Substitutions in a nanobody against a DUF2185 domain-containing protein

A tryptophan, set in a strand among threonine and leucine side chains, is the most distinctive residue of this site on the DUF2185 domain-containing protein. Nearby lie a short helical stretch and loops carrying acidic residues. Every structure and binding outcome described here comes from computation, with no experimental measurement behind it.

Target sequence: MSTPASEHPDVPEFIKASGACLISRNILERKGLVKWATREESANRVDNGWRILGHTDTNEFLADPSSMVVVDYNTACAIEPALIGIYPLPVGSDLQLVVDENRKRTWYDNTTGQPLTDL

Starting nanobody sequence: QVQLVESGGGLVQAGDSLRLSCAASGRWVSLLILGWFRQAPGKERERVASITRISGDADYADSVKGRFTISRDNAKRTLYLQMNTLKPEDTAVYYCAALTFLRELYWGQGTQVTVSS

The two are predicted to dock like this:
């Protein structure tokens, strides 16, 4: 994993020391919007465990080893601010983002099917 | 560590249905893609179906389209393969497989499916 955070000075620091995550290349290339987020055990000291997928991510795309890119978490938050509120959620979190007609963003817990209310 | 255990195999007649299950233990949320593969005697292992753990987007080999359905139950940490209209050529050892976000590939030990004419 590369050292991402300190090498992107033009990205706001929404969360201090938030580390790095994996994010779909489709999101980075503006070919998809954030749809899914899951938190697994960190692979190393800089990895915060978050894995972020886009609504356009097909099975074929995700099978490609280049589909997931390491980025600073603050870089991901700059793309989708709804990621700020979920940062402290525990390993095992498995979430989907729903954006309504008024562009209101609500995270749903995929295990319970219920919206997260205290973000 | 992820461990995968298949079940539901057996001996059936052509035209019958069978449902395979794959129980996953360990780091379920680390799994990106789940799949079923099969290997008939003297042949190479081939992909049967795959599904994205999170979105549920599924893909199938041409030989099973319309007859087999892959699904997953995230709460039960289980992958399924519903096999309908079975044919003798579906006879094989069926393996569950999982690919993690970090590209670690895990395999089950396999379950035998035998379809007699």
């Amino acid at each position: 994993m590369s050292t991402p955070a300190s090498e992107h000075p033009d990205v706001p620091e929404f969360i201090k020391a938030s580390g790095a995550c994996l994010i779909s290349r489709n999101i980075l290339e503006r070919k998809g919007l954030v749809k899914w987020a899951t938190r697994e055990e960190s692979a190393n000291r800089v990895d915060n465990g978050w894995r972020i997928l886009g609504h356009t991510d097909t099975n074929e795309f995700l099978a490609d080893p280049s589909s997931m890119v390491v980025v600073d978490y603050n870089t991901a938050c700059a793309i989708e601010p709804a990621l700020i509120g979920i940062y402290p959620l525990p390993v095992g979190s498995d979430l989907q983002l729903v954006v309504d007609e008024n562009r209101k963003r609500t995270w749903y817990d995929n295990t319970t099917g219920q919206p997260l209310t205290d973000l | 560590q992820v461990q995968l255990v298949e079940s539901g195999g057996g001996l059936v007649q052509a035209g019958d249905s069978l449902r395979l299950s794959c129980a996953a233990s360990g780091r379920w949320v680390s799994l990106l893609i789940l799949g079923w593969f099969r290997q008939a005697p003297g042949k190479e292992r081939e992909r049967v179906a795959s599904i994205t753990r999170i979105s549920g987007d599924a893909d199938y080999a041409d030989s099973v389209k319309g007859r087999f359905t892959i699904s997953r139950d995230n709460a039960k940490r289980t992958l399924y393969l519903q096999m309908n209209t079975l044919k003798p050529e579906d006879t094989a050892v069926y393996y569950c497989a999982a690919l993690t976000f970090l590209r670690e590939l895990y395999w089950g030990q396999g379950t035998q499916v035998t379809v007699s004419s």

Numbering is sequential along each chain and follows no antibody scheme. The starting binder sets CDR1 against target E40 and L62, CDR2 against target W36, N59 and D94, and CDR3 across the strands and the loop following target A63. Each round substitutes binder residues in the baseline, the best design so far, and is judged against it.

Round 1. In I54->M + A58->G + F101->W, the original I54 rests on target W36, T38 and L53, A58 has no steady partner, and F101 covers target T38, R51, L53 and M68. The predicted verdict is a large loss. M54 lets go of target T38, G58 grazes target N59, and W101 adds target E40. Binder S50 and D57 each lose a hydrogen bond to target N59, which may matter, although no single substitution can be blamed.

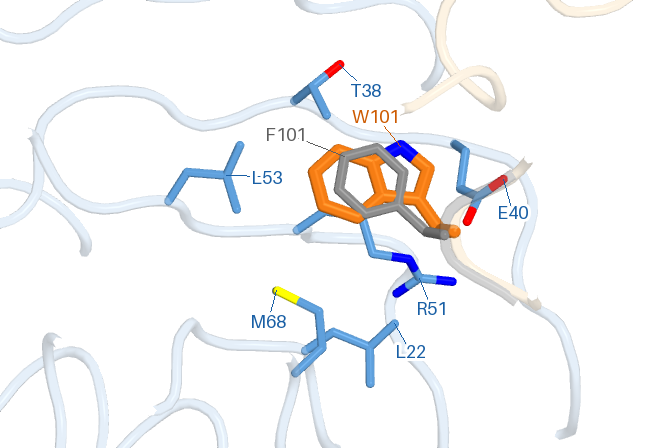
F101->W near target T38, E40, R51, L53 and M68, with the old side chain gray, the new one orange and target residues blue. Throughout, dashed lines are the polar contacts of just the one model drawn; only those that persist from model to model count as bonds in the text.

Round 2. S30->R replaces a CDR1 serine that touches and hydrogen-bonds to target E40. The computed effect on binding is favorable, and the variant becomes the baseline. R30 forms a salt bridge with that glutamate, so charge pairing plausibly explains the gain. Other contacts shift too: binder V29 and I54 reach target D94, and binder T52 bonds to target N59.

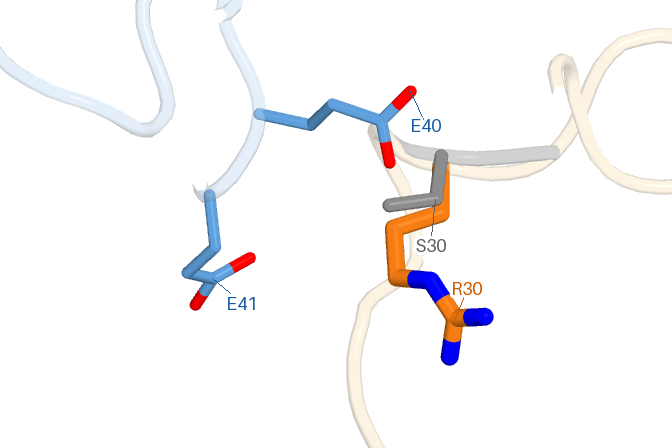
S30->R beside target E40 and E41.

Round 3. R27->S + S55->R + D57->G alters a salt bridge from R27 to target E41, the contact of S55 with target W36, and a hydrogen bond from binder D57 to the target N59 backbone. Predicted binding weakens relative to the baseline. S27 has no steady partner, R55 stays on the tryptophan and bonds to the backbone of target D57, and G57 holds target N59 through its main chain. Losing the charge pair may outweigh the new bonds.

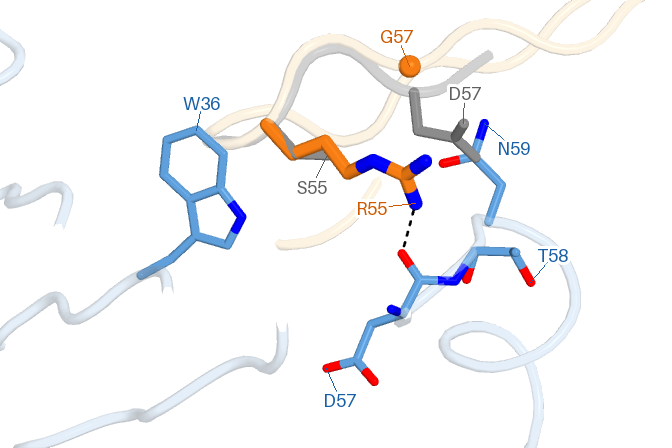
S55->R + D57->G near target W36, D57, T58 and N59.

Round 4. Before R30->L + S55->M + R103->K, R30 pairs with target E40, S55 touches target W36, and R103 bonds to the backbone of target L62 and A63 while resting on P65. The modelled verdict is a heavy loss. L30 trades the salt bridge for packing and a backbone bond, M55 stays on the tryptophan, and K103 retains only target P65. Lysine keeps the charge but lacks arginine's broad array of hydrogen-bond donors, one possible contributor.

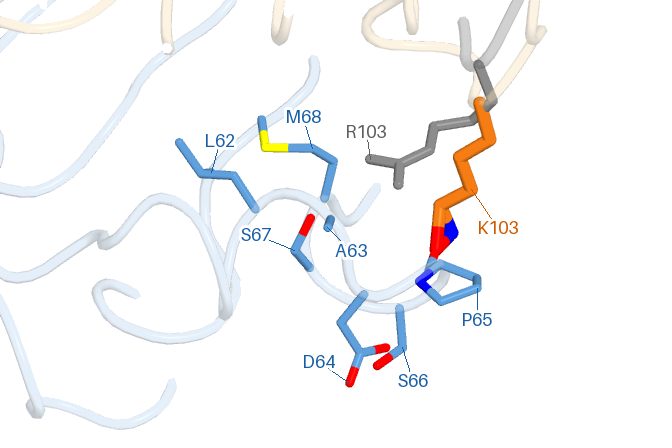
R103->K beside the target segment from L62 to M68.

Round 5. I33->V + I54->M + R103->W involves I33, which lies on target L62 and A63, I54, now on target W36 and D94, and the same loop-binding arginine. The expected effect on binding is strongly unfavorable. The shorter V33 loses steady contact, and M54 exchanges target D94 for L53. W103 keeps a backbone bond to target L62 and lies against D64, P65 and M68. Reduced packing on the helix is a plausible cost.

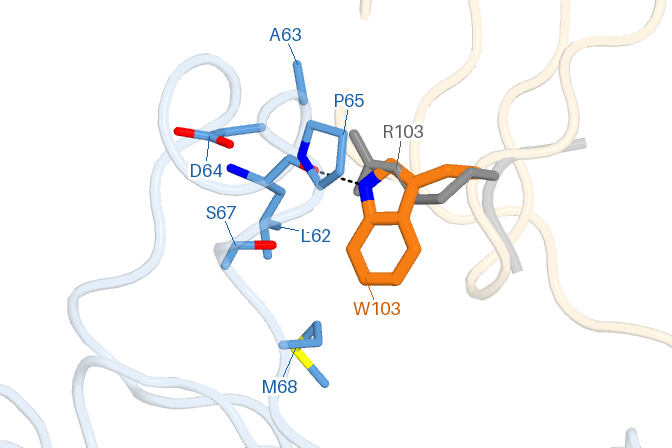
R103->W near target L62, D64, P65 and M68.

Round 6. S50->L + S55->W + R103->L replaces the serine bonded to target N59, the serine touching target W36, and the arginine bonded to the target L62 and A63 backbone. Binding is predicted to fall far below the baseline. The variant cannot be placed on the target with confidence, so its contacts are unknown. Neither leucine side chain can hydrogen-bond and the tryptophan adds considerable bulk, but these remain only candidate causes.

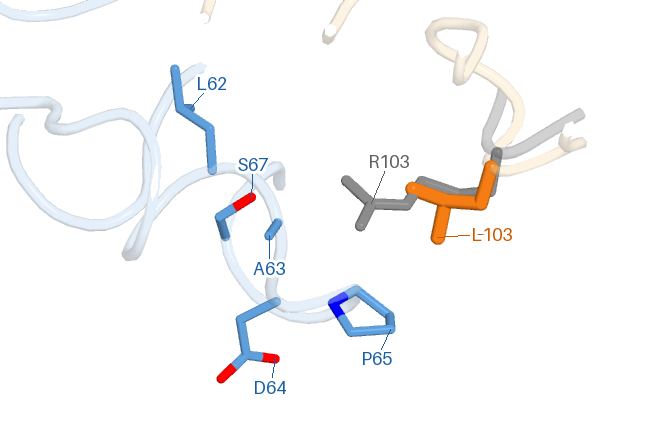
R103->L, with the variant laid onto the baseline's pose, near target L62, A63, D64, P65 and S67.

Round 7. R30->G + T52->I + D57->R acts on the salt bridge to target E40, on T52, which bonds to target N59 and touches L62, and on binder D57, bonded to the target N59 backbone. The predicted verdict is a gain, and all three are carried forward. G30 only brushes target E40, but binder R27 moves from target E41 to take over that salt bridge. I52 packs against target T58, N59 and L62, while R57 touches T58 and binds N59 through its main chain. Better nonpolar packing at the helix may help, though the substitutions are not separated.

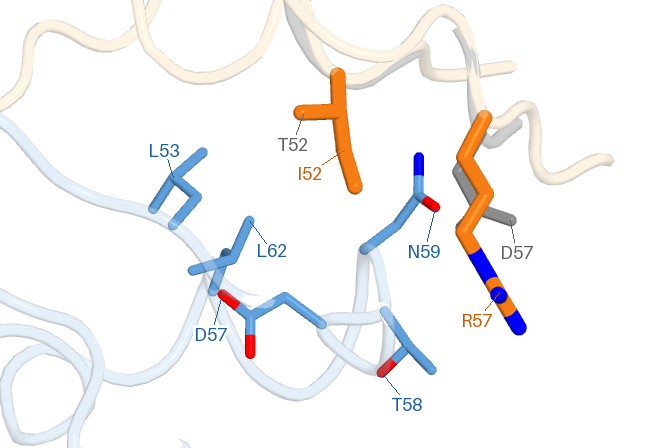
T52->I + D57->R near target T58, N59 and L62.

Round 8. L32->Y exchanges a CDR1 leucine seated on target L53 and L62. The computed effect on binding is sharply unfavorable. Y32 keeps both partners, reaches target M68, and hydrogen-bonds to target S67 and the L62 backbone. However, binder R103 loses its bonds to target D64 and S67, and binder S50 its backbone bond to target N59. The larger ring probably displaces its neighbors, so added contacts need not mean a better fit.

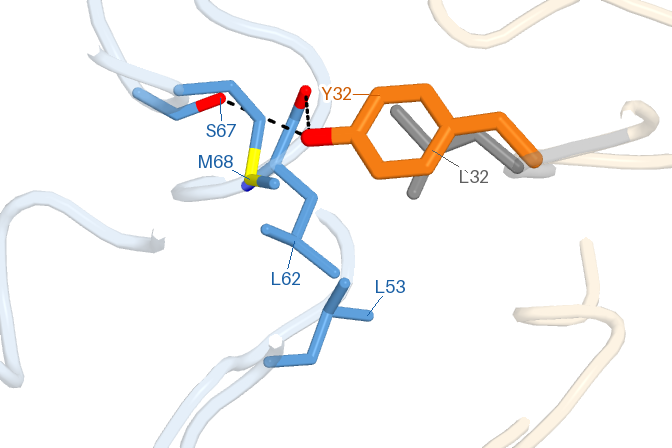
L32->Y among target L53, L62, S67 and M68.

Round 9. L102->Q concerns a CDR3 leucine resting on target A43. Predicted binding is essentially unchanged, and the baseline stays. Q102 hydrogen-bonds to target E40, and binder F101 gains target L22 and E40, while binder R27 loses its salt bridge and binder L32 leaves target L53. These gains and losses appear to cancel.

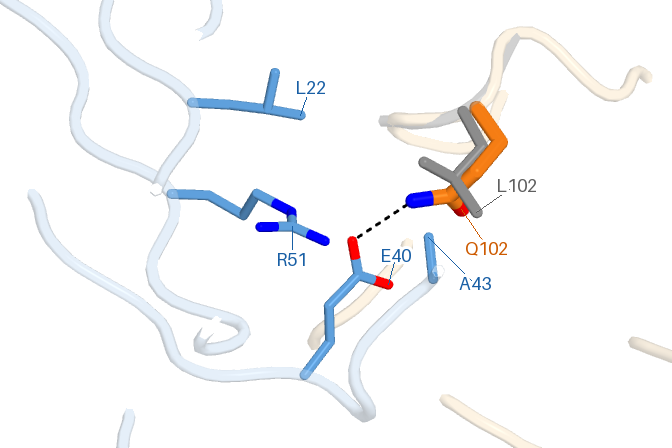
L102->Q near target L22, E40, A43 and R51.

Round 10. In I33->L + R53->F + L102->V, the outgoing I33 touches target L62 and A63, R53 forms a salt bridge with target D94, and L102 meets target A43. The modelled verdict is a loss. L33 keeps its partners and adds target N59, but F53 finds no steady contact and V102 scarcely reaches the alanine. Binder R103 also leaves target P65 and S67. Removing the charge opposite the aspartate is one likely cost.

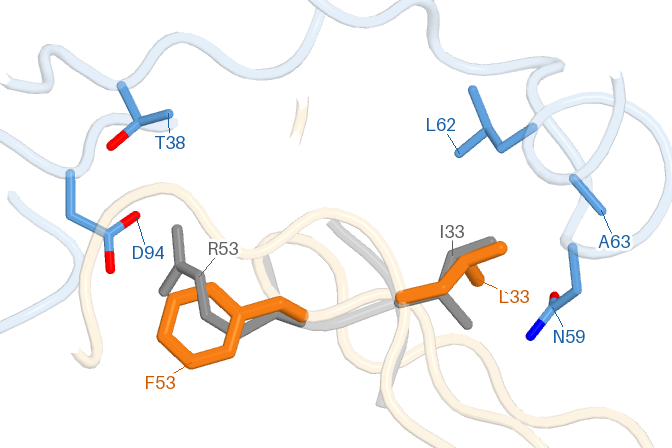
I33->L + R53->F near target N59, L62, A63 and D94.

Round 11. R27->Y + G30->R + R57->V changes the arginine paired with target E40, the glycine grazing that residue, and the arginine on target T58 and N59. The expected effect on binding is negligible, so none is kept. Y27 lies on target E41, R30 resumes the salt bridge with target E40, and V57 preserves the backbone bond to target N59. Either CDR1 position seems able to supply the positive charge.

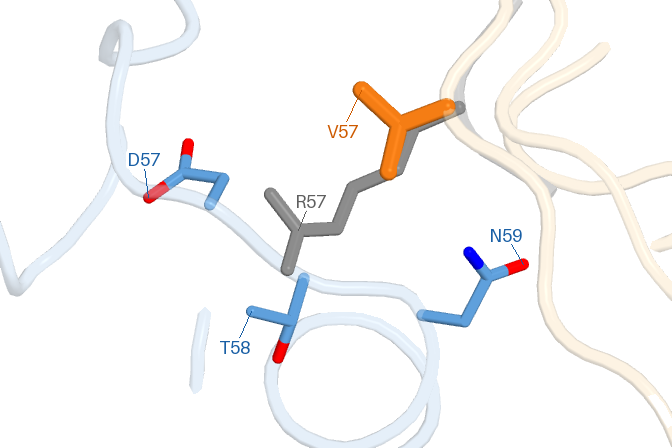
R57->V beside target D57, T58 and N59.

Round 12. R57->A shortens a residue that touches target T58 and bonds through its backbone to target N59. Predicted binding stays level with the baseline, which is retained. A57 gives up the threonine but keeps the bond, and binder I51 replaces S50 as another backbone partner of the asparagine. The arginine side chain thus seems dispensable, making it an unlikely source of the gain in round 7.

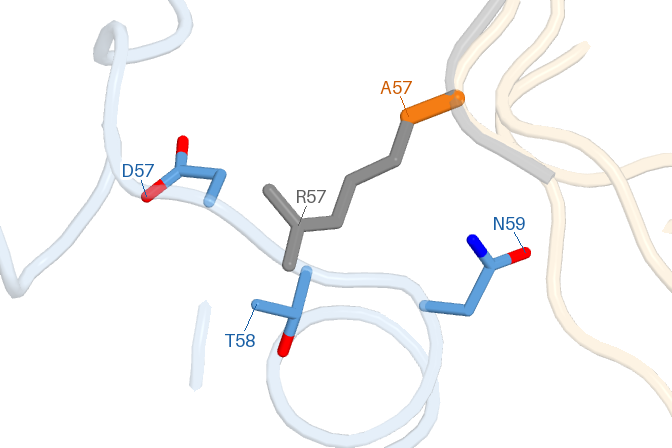
R57->A beside target D57, T58 and N59.

Round 13. I54->M + F101->S + R103->F replaces I54 on target W36 and D94, F101 on target T38, R51, L53 and M68, and R103, which bonds to target S67 and the backbone from L62 to D64. The predicted verdict is neutral, leaving the baseline in place. M54 covers target W36, T38 and L53, S101 hydrogen-bonds to target E40 and R51, and F103 lies on target D64, P65 and M68. The methionine and new ring may cover surface that F101 vacates. Evidently neither original CDR3 residue is indispensable in this combination.

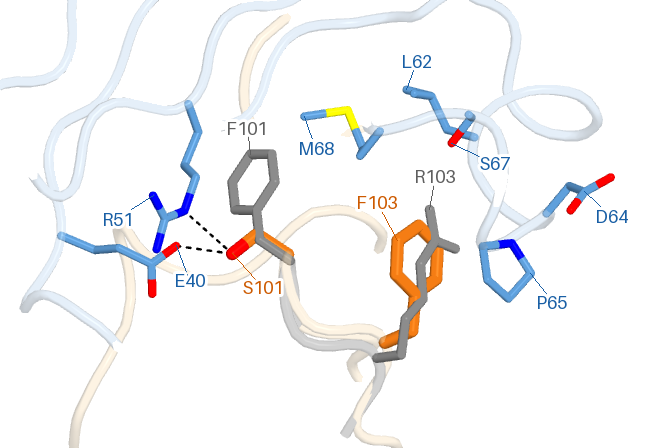
F101->S + R103->F near target E40, R51, D64, P65 and M68.

Round 14. I52->L swaps the isoleucine on target T58, N59 and L62 for its isomer. The computed effect on binding is about nil, and isoleucine stays. L52 loses the threonine but holds the other two, suggesting that aliphatic bulk against the helix matters more than exact branching.

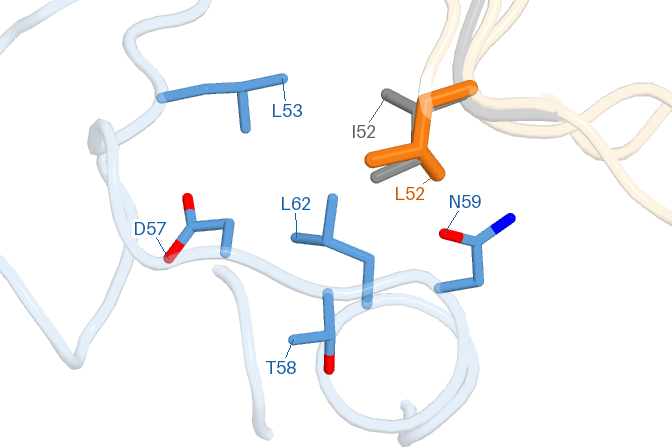
I52->L near target T58, N59 and L62.

Round 15. I33->W + S55->D + F101->Y alters residues lying, respectively, on target L62 and A63, on target W36, and on the target patch around R51 and L53. Predicted binding drops far below the baseline. W33 hardly meets the helix, D55 adds a hydrogen bond to the tryptophan, and Y101 keeps the phenylalanine's partners. Binder S50 loses its backbone bond to target N59. A poor fit at position 33 could be responsible, as could an added negative charge facing an acidic target.

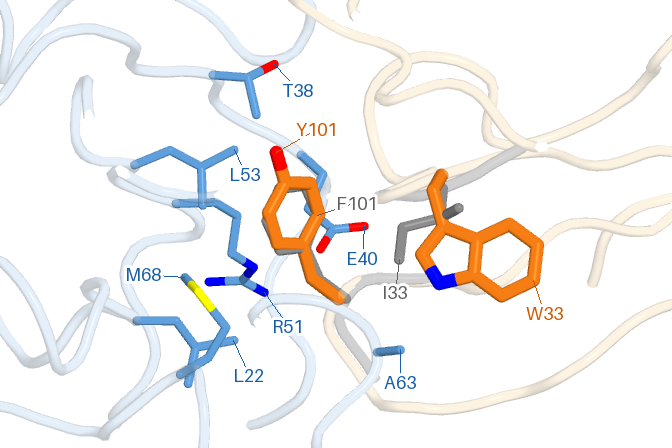
I33->W + F101->Y near target T38, R51, L53, A63 and M68.

Round 16. S50->N replaces a serine that hydrogen-bonds to target N59 through both side chain and backbone. The modelled verdict is neutral, and serine is retained. N50 loses the backbone bond but still hydrogen-bonds to the asparagine and packs against it, so another compact polar residue appears adequate.

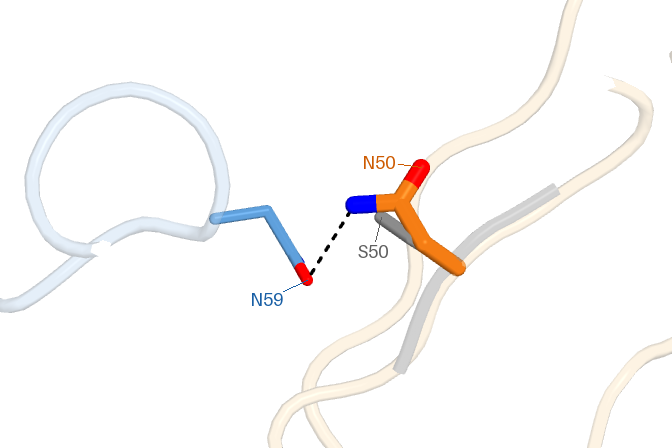
S50->N beside target N59.

The best design is that of round 7, which differs from the start by S30->G + T52->I + D57->R. It has a confidently modelled interface and is predicted to bind far better than the starting nanobody.

Final nanobody sequence: QVQLVESGGGLVQAGDSLRLSCAASGRWVGLLILGWFRQAPGKERERVASIIRISGRADYADSVKGRFTISRDNAKRTLYLQMNTLKPEDTAVYYCAALTFLRELYWGQGTQVTVSS

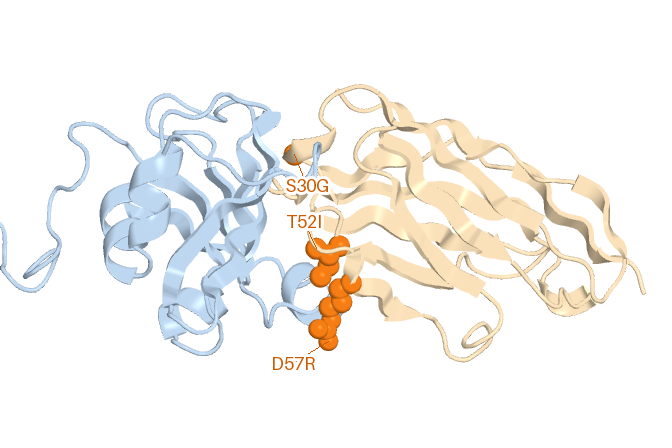
The final complex, with the target pale blue, the binder pale orange and side chains that differ from the start as orange spheres.

The predictions favor medium aliphatic side chains around target L62: leucine at binder 32, isoleucine at 33, and isoleucine or leucine at 52. Target N59 suits a compact polar residue at binder 50 and a main-chain bond from 57, whose side chain matters little. The acidic target E40 and D94 are well served by arginine at binder 27 or 30 and at 53, respectively, while binder I54 and S55 cover target W36. In CDR3, F101 on the strands and R103 on the loop carry the interface, although S101 with F103 and M54 is predicted to do about as well.

The clearest thing to avoid is tyrosine at binder 32. With less certainty, because they come in combinations, the predictions disfavor valine or tryptophan at 33, phenylalanine at 53, larger residues at 55, and changes that strip hydrogen bonds from target N59 or the neighboring loop without compensation.